Mutating an antibody Fv against the CheA HPt domain

The target was the HPt domain of chemotaxis protein CheA from Treponema pallidum.

Target sequence: MPMSDYLDAGNEELLKDFFSEAEQQVEQLESNILVIEQDPTNRDAVDEIFRAAHTLKGGAATVEMHELSGFTHAVEDLLDGIRSEKVTVDGAVVDLLLTSLDVIKAMLESR

Starting Fv, numbered sequentially along each chain: VH: QITLKESGPTLVKPTQTLTLTCSFSGFSLSTSYTGVGWIRQPPGKALEWLALITSSGLEIHTTSLKTRLTISKDTSKNQVVLTMTNMDPVDTATYYCARIEGETPFAFLRIDIWGQGTTVTVSS VL: ELVLTQPPSVSAAPGQKVTISCSGSSSNLRDRDVSWYQQLPGTAPKLLIYDNNKRASGIPDRFSGSKSGTSATLGITGLQTGDEADYYCGTLGSLKEGVVFGGGTELTVL

Here is the predicted structure of the unmutated complex.
């Protein structure tokens, strides 16, 4: 089925809703990454970062933004490592998350 | 306690329009990441998704029936309405409405609470 | 177009373990979450597993789920005659495709 059927008038409005929700999730990622920068033991903030990344991954898959979906899958794996205490939150991990956030923003803007 | 209940005609003639109402309680469509969907099951056959509508107004319809389906919500009445035009005997099925919840995605929807279903027969 | 394929039937004796597979027709399932539903005879479906491996409220831990690549699996241990039912996997496809269910698997407990 051609991708053009995906972008008819009704689907355009649904895509706007996706991008609006995606921007909200990016805001959640940013604010909670800053929280763990100041308090690496804040499990609630880690859980919120994970939830936002998971939401972005699924939403991206649904609108067929496969690069974004694949990238956020990798980010989700890192966050799962943090949640399971296999990855220690330090300055390097925080920098990696912030860099990942910039990549996500760039992918959302290219659409 | 979260409940959903389907209501509408149980017998419809071919070519007629079916209108089904889902009345629910214990949750609201004003809550983010919440929706109501319609699923049908012909006798002895698999589940077939029809449509959903979310709190944000996102509507997704099964492609094969998109021209025949309309879904709408009335948040103040806790109701969702499905309309299906040009009914045919192959549309005979049990029709379920169900709550769809997503913590993660406006696109990740889990169908966690189901109504009891209503059986609709399409026969002349 | 995403299609989920399940075996039409499986069977095992009480106390045994079964697995029910759900295979996606495309790589799209790789990044999507899978849910599992139980439909006891004459009843509406009930959510068992969501987000690939999380049990819904009230579901005993002898029900488990997993996903690898384009395939998901429901596991049931300690089979009971009350587990006799149809089992469906499901996921949300693209906005065009909507929700996709597998064809269902009839579990018989012998």
């Amino acid at each position: 089925m051609p991708m053009s059927d995906y972008l008819d008038a009704g689907n355009e409005e649904l895509l706007k809703d996706f991008f609006s929700e995606a921007e909200q999730q990016v805001e959640q990622l940013e604010s909670n990454i800053l929280v763990i920068e100041q308090d690496p033991t804040n499990r609630d903030a880690v859980d919120e970062i994970f939830r936002a990344a998971h939401t972005l991954k699924g939403g991206a898959a649904t609108v067929e933004m496969h690069e974004l979906s694949g990238f956020t899958h990798a980010v989700e794996d890192l966050l799962d490592g943090i949640r399971s205490e296999k990855v220690t939150v330090d300055g390097a991990v925080v920098d990696l998350l912030l860099t990942s956030l910039d990549v996500i923003k760039a992918m959302l803007e290219s659409r | 306690q979260i409940t959903l209940k389907e209501s509408g005609p149980t017998l419809v003639k071919p070519t007629q329009t079916l209108t089904l109402t889902c009345s629910f309680s214990g949750f609201s469509l004003s809550t983010s990441y919440t929706g109501v969907g319609w699923i049908r099951q012909p006798p002895g056959k698999a589940l077939e998704w029809l449509a959903l509508i979310t709190s944000s107004g996102l509507e997704i319809h099964t492609t094969s029936l998109k021209t025949r389906l309309t879904i709408s919500k009335d948040t103040s009445k806790n109701q969702v309405v499905l309309t299906m035009t040009n009914m045919d005997p192959v549309d005979t099925a049990t029709y379920y409405c169900a709550r769809i919840e997503g913590e993660t995605p406006f696109a990740f929807l889990r169908i966690d609470i189901w109504g009891q279903g209503t059986t609709v027969t399409v026969s002349s | 177009e995403l299609v989920l394929t399940q075996p039409p039937s499986v069977s095992a004796a009480p106390g045994q373990k079964v697995t029910i597979s759900c295979s996606g027709s495309s790589s799209n399932l790789r990044d999507r979450d899978v849910s599992w539903y139980q439909q006891l005879p004459g009843t509406a479906p009930k959510l068992l597993i969501y987000d690939n491996n999380k049990r819904a409220s009230g579901i005993p831990d002898r029900f488990s789920g997993s996903k690898s690549g384009t395939s998901a699996t429901l596991g049931i241990t300690g089979l009971q005659t009350g587990d006799e039912a149809d089992y469906y996997c499901g996921t949300l496809g693209s906005l065009k495709e909507g929700v996709v269910f597998g064809g269902g698997t009839e579990l018989t407990v012998l």

All structures, and every verdict on whether a mutation helped or harmed binding, were computed rather than measured.

Step 1. Heavy-chain Glu103→Arg / heavy-chain Thr104→Ser / light-chain Lys96→Arg ranked better than the starting design and became the reference. The starting Fv could not be placed reliably on the target, whereas the mutant could. In CDR-H3, Ser104 lay against target Glu21, while Arg103 found no consistent partner. In CDR-L3, Arg96 rested on target Tyr6 and formed a salt bridge with target Glu64. Arginine's flat, charged tip suits a site offering both an aromatic ring and a carboxylate, but the gain could not be assigned to any one of the three mutations.

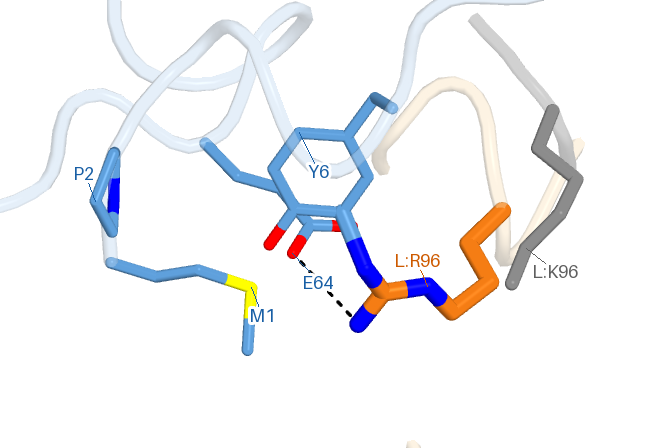
Light-chain Lys96→Arg, with the old side chain in gray, the new one in orange, and target Met1, Pro2, Tyr6 and Glu64 in blue. Dashes in these pictures mark polar contacts in a single prediction; the text follows the consensus of the predictions, so the two can differ.

Step 2. Light-chain Arg30→Gly / Leu92→Phe / Ser94→Asn ranked worse than the reference and was dropped. Arg30, in CDR-L1, had packed against target His73. In CDR-L3, Leu92 had only grazed target Thr62, and Ser94 had hydrogen-bonded to target Glu64. The mutant's placement was too uncertain to read new contacts. Removing the arginine side chain or disturbing the serine's hydrogen bond could each have contributed.

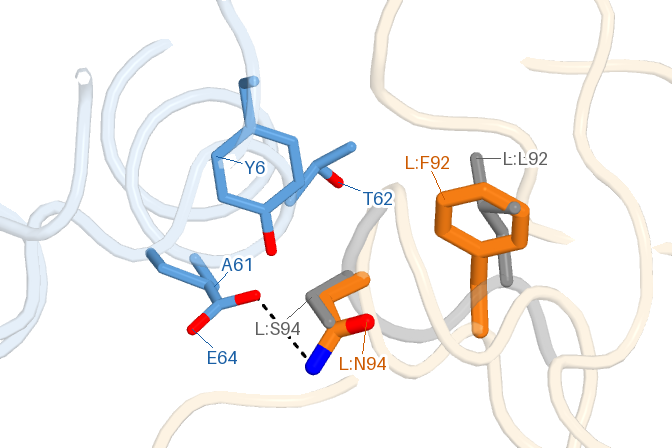
Light-chain Ser94→Asn / Leu92→Phe with target Tyr6, Ala61, Thr62 and Glu64.

Step 3. With light-chain Arg30→Glu / Asp31→His, the design ranked worse, and the reference stood. Next to the contact between Arg30 and target His73, Asp31 had leaned on target Lys57 and hydrogen-bonded to target Ser69. No dependable binding mode emerged for the mutant. The pair reversed one charge and removed a carboxylate near a lysine, which may have spoiled the electrostatic match between CDR-L1 and these target helices.

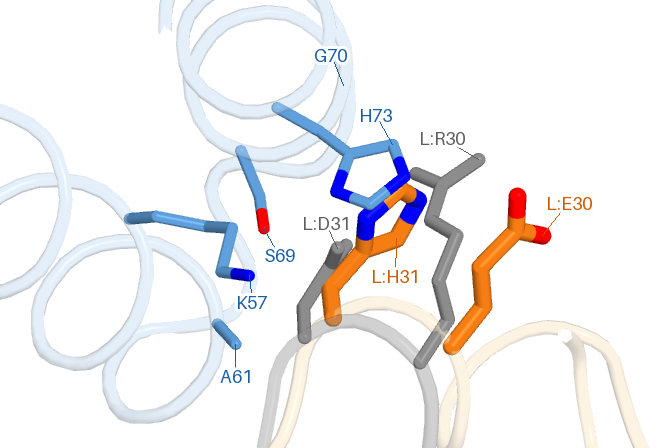
Light-chain Asp31→His / Arg30→Glu with target Lys57, Ala61, Ser69, Gly70 and His73.

Step 4. Light-chain Ser94→Gln ranked worse and was not kept. The serine had sat against target Glu64 and hydrogen-bonded to it; with glutamine, the Fv's position became uncertain. Glutamine can also donate hydrogen bonds, so polarity alone seemed insufficient. A site that prefers a short side chain would fit both this result and the asparagine of step 2.

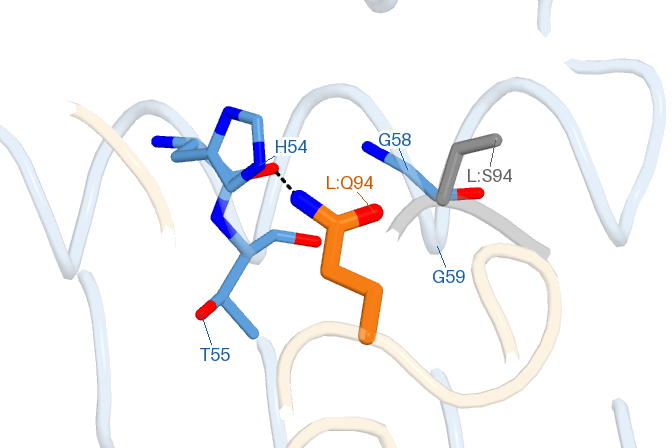
Light-chain Ser94→Gln, with the previous binder superimposed on the new pose, and target His54, Thr55, Gly58 and Gly59.

Step 5. Light-chain Arg30→His gave a design that ranked worse, leaving the reference unchanged. Arginine's contact with target His73 gave way to a poorly defined complex. Because this mutation stood alone, it showed that position 30 mattered in its own right. Histidine is shorter and mostly neutral, so arginine's reach, its positive charge or both were probably useful.

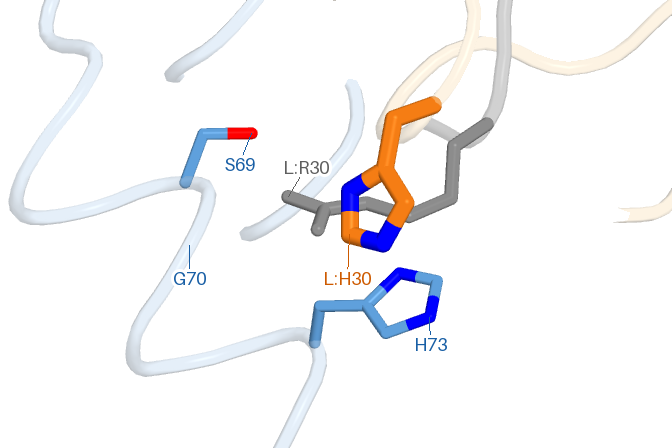
Light-chain Arg30→His with target Ser69, Gly70 and His73.

Step 6. The light-chain pair Arg30→Ser / Asp31→Tyr ranked worse and was set aside. The original residues had touched target His73, Lys57 and Ser69, and no trustworthy contacts could be assigned to their replacements. Given step 5, losing Arg30 might have been enough to explain the result, so the effect of a bulky ring at position 31 remained unresolved.

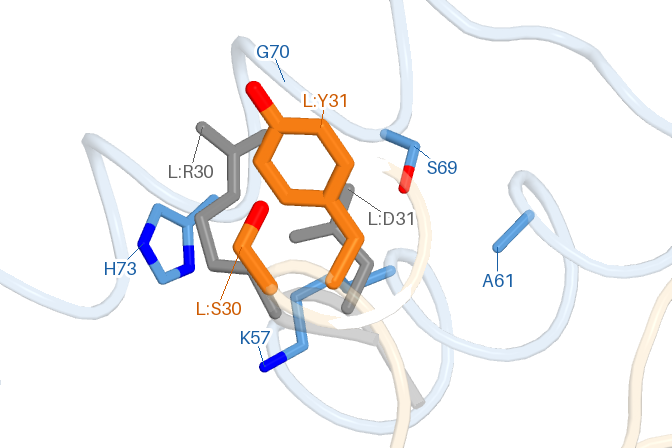
Light-chain Asp31→Tyr / Arg30→Ser with target Lys57, Ala61, Ser69, Gly70 and His73.

Step 7. After light-chain Leu92→Ser, the Fv ranked worse, and leucine was retained. Leu92 had merely brushed target Thr62, yet the serine variant had no settled position on the target. So slight a contact did not explain the result. A large hydrophobic side chain here may instead have supported the antibody's own loops.

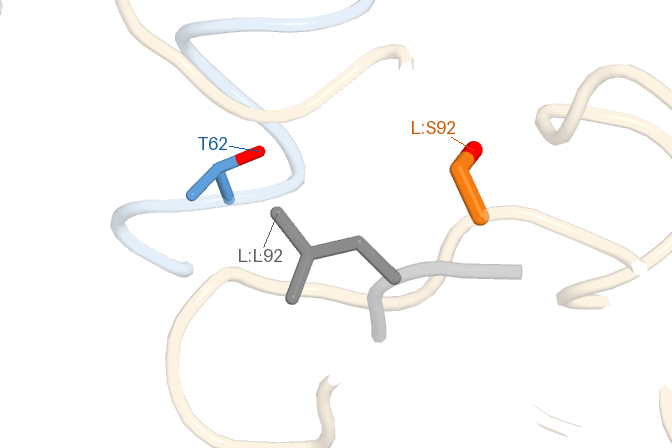
Light-chain Leu92→Ser with target Thr62.

Step 8. Heavy-chain Pro105→Leu ranked better and was carried into the new reference. Proline had made only marginal contact with target Leu14. Leucine lay against target Asp17, and its backbone hydrogen-bonded to target Glu21. Proline lacks a backbone NH and restricts loop shape, so replacing it plausibly let CDR-H3 offer a donor to this acidic stretch of helix. The benefit may therefore have come from the backbone as much as the side chain.

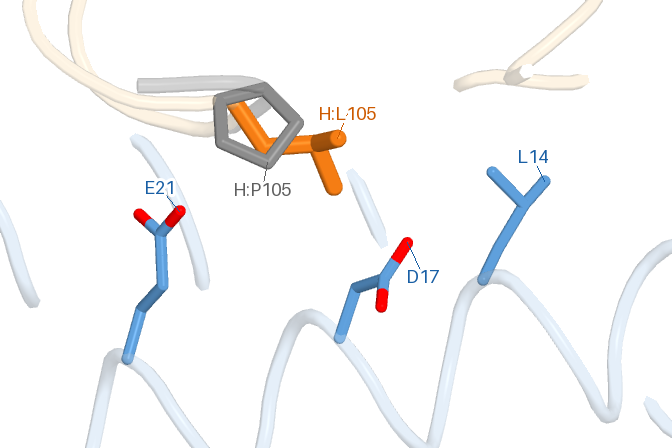
Heavy-chain Pro105→Leu with target Leu14, Asp17 and Glu21.

Step 9. Light-chain Arg96→Val ranked far worse and was discarded. In the reference, Arg96 packed against target Tyr6, made a backbone hydrogen bond to it, and formed the salt bridge with target Glu64. The valine variant could not be placed with any certainty. Short and uncharged, valine could not supply the salt bridge and probably offered the tyrosine much less surface.

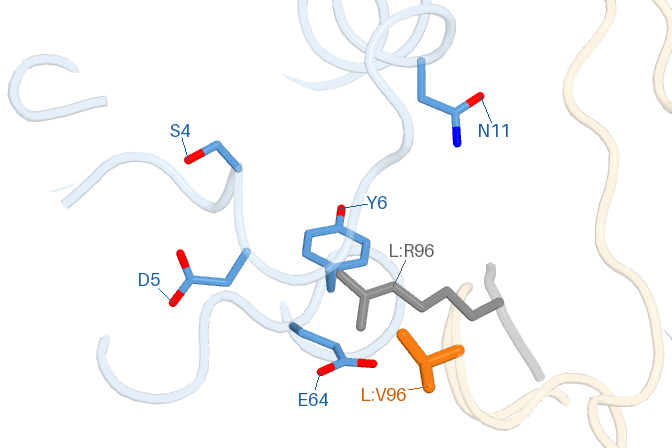
Light-chain Arg96→Val with target Ser4, Asp5, Tyr6, Asn11 and Glu64.

Step 10. With light-chain Arg96→Tyr, the design ranked slightly worse, so arginine stayed. Tyrosine kept contact with target Tyr6 and reached target Met3, but lost the salt bridge and the backbone hydrogen bond. Elsewhere, heavy-chain Leu58, Ile60 and Thr63 gained contacts with target Glu13, Leu14 and Tyr6, respectively, while light-chain Leu95 stopped packing against target Thr62. The broad ring and the added contacts apparently made up for much of what was lost.

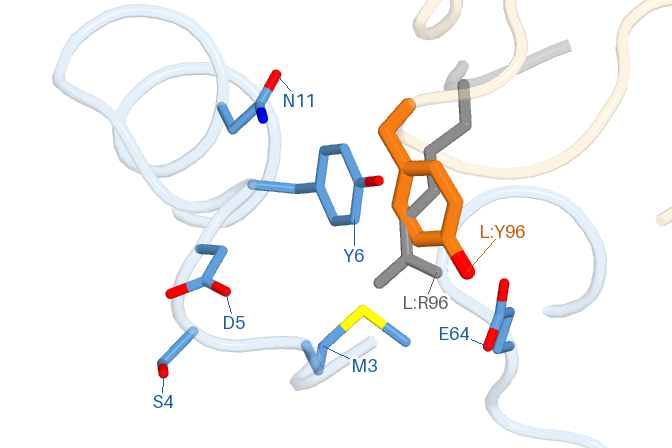
Light-chain Arg96→Tyr with target Met3, Ser4, Asp5, Tyr6, Asn11 and Glu64.

Step 11. The light-chain Arg96→Ile variant ranked far worse, and the reference held. No reliable arrangement replaced arginine's contacts with target Tyr6 and Glu64. Taken with valine and tyrosine, this suggested that hydrophobicity was not enough: the position seemed to favor a long side chain with a flat end over a β-branched aliphatic one.

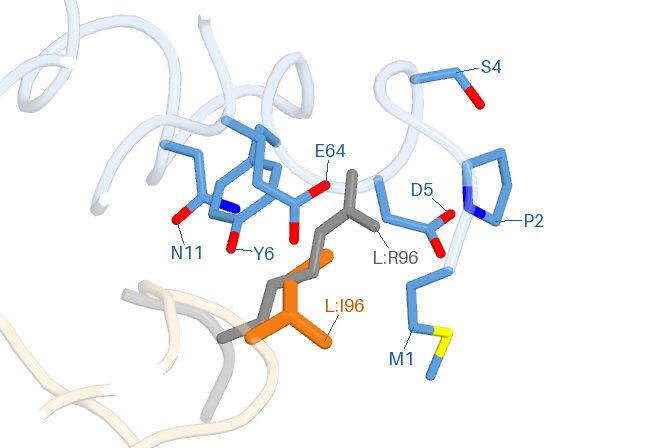
Light-chain Arg96→Ile with target residues including Met1, Pro2, Tyr6, Asn11 and Glu64.

Step 12. Heavy-chain Phe106→Thr / light-chain Asp33→Thr / light-chain Arg96→Val ranked far worse and was not adopted. Phe106 had rested on target Phe18, Asp33 had hydrogen-bonded to target His54, and Arg96 had engaged target Tyr6 and Glu64. The mutant complex was too uncertain to interpret. Since Arg96→Val had already ranked far worse alone, the cost of either threonine, if any, could not be determined.

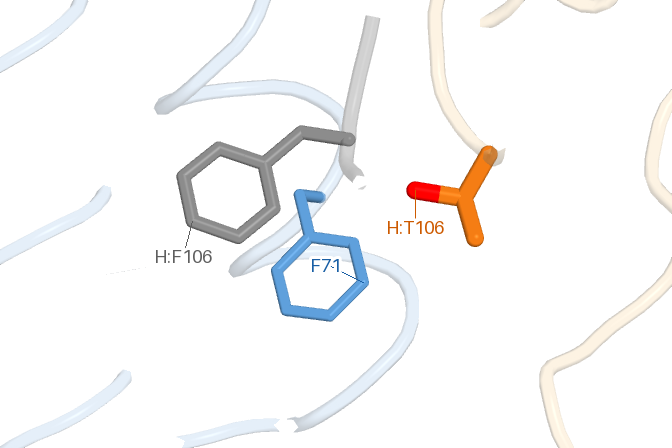
Heavy-chain Phe106→Thr, with the previous binder superimposed on the new pose, and target Phe71.

Step 13. Light-chain Asp31→Glu / Leu92→Phe ranked far better, and both mutations entered the reference. Glu31 stayed against target Lys57 and exchanged aspartate's hydrogen bond to target Ser69 for packing against target Gly70 and His73. Phe92 had no lasting target contact, where leucine had skimmed target Thr62. Heavy-chain Arg103 now hydrogen-bonded to target His54 and lay against it and the adjacent Thr55. Meanwhile, heavy-chain Leu105 lost its contact with target Asp17, as did light-chain Arg32 with target Ala61. Glutamate may have carried the same charge farther, and phenylalanine may have reshaped the loops from within, but neither was tested alone. Phe92 had also appeared in step 2, a reminder that a losing combination need not rule out each member.

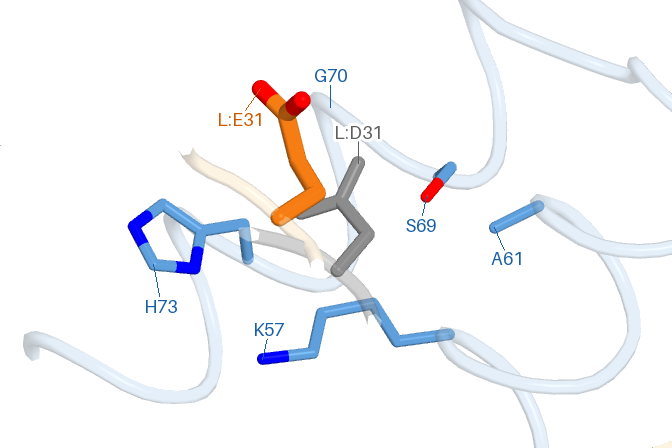
Light-chain Asp31→Glu with target Lys57, Ala61, Ser69, Gly70 and His73.

Step 14. Heavy-chain Arg103→Glu / light-chain Arg30→Gly ranked worse, and the reference was kept. Glu103 preserved arginine's contacts with target His54 and Thr55, including the hydrogen bond, whereas Gly30 scarcely reached target His73. Light-chain Glu31 also came away from target Lys57 and His73. New hydrogen bonds, between light-chain Arg32 and the backbone of target Ala61 and between light-chain Asp51 and target His54, did not compensate. The contacts pointed to position 30 as the likelier cause, consistent with step 5, although the charge reversal at position 103 could not be excluded.

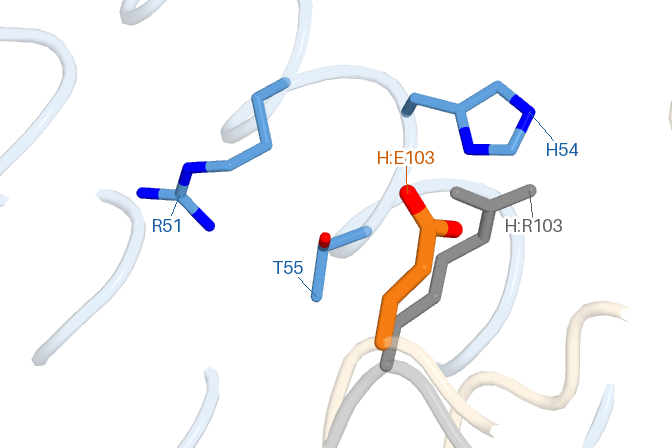
Heavy-chain Arg103→Glu with target Arg51, His54 and Thr55.

The best design was the reference from step 13, which ranked far better than the start and had a confidently predicted interface. It carried heavy-chain Glu103→Arg / Thr104→Ser / Pro105→Leu and light-chain Asp31→Glu / Leu92→Phe / Lys96→Arg.

Final Fv: VH: QITLKESGPTLVKPTQTLTLTCSFSGFSLSTSYTGVGWIRQPPGKALEWLALITSSGLEIHTTSLKTRLTISKDTSKNQVVLTMTNMDPVDTATYYCARIEGRSLFAFLRIDIWGQGTTVTVSS VL: ELVLTQPPSVSAAPGQKVTISCSGSSSNLRERDVSWYQQLPGTAPKLLIYDNNKRASGIPDRFSGSKSGTSATLGITGLQTGDEADYYCGTFGSLREGVVFGGGTELTVL

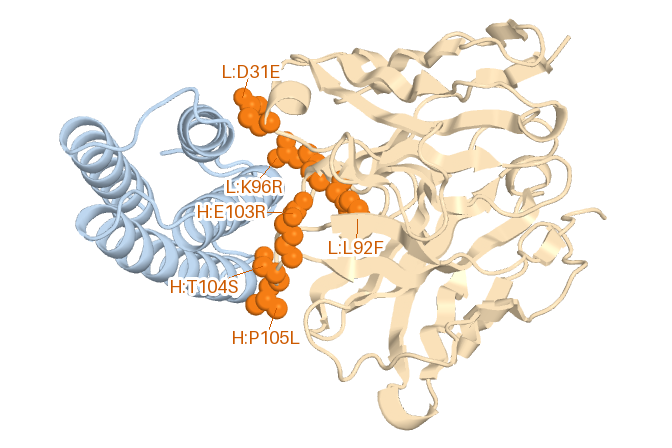
The final complex, with the target in pale blue, the binder in pale orange, and side chains that differ from the start as orange spheres.

Against this target, the predictions favored an interface shared among three loops. In CDR-H3, heavy-chain Phe106 supplied a large aromatic anchor among target Leu14, Asp17, Phe18, Glu21, Thr62 and Val63, while the small Ala107 fitted against target Thr55 and Gly58. Target Glu21 took hydrogen bonds from heavy-chain Ser104 and the backbones of Leu105 and Phe106, which argued against proline at 105. Heavy-chain position 103 reached target His54 and Thr55 as either arginine or glutamate.

In the light chain, the predictions favored arginine at 30 against target His73 and glutamate at 31 beside target Lys57, the latter in combination with phenylalanine at 92. Light-chain Asp33 hydrogen-bonded to target His54, and light-chain Leu95 provided hydrophobic contact with target Tyr6, Leu7 and Thr62. Target Glu64 was best matched by a small, polar serine at light-chain 94 and a salt-bridging arginine at 96. The light-chain changes to avoid for predicted binding were replacing Arg30, shrinking position 92 to serine, lengthening Ser94 and, above all, placing valine or isoleucine at 96.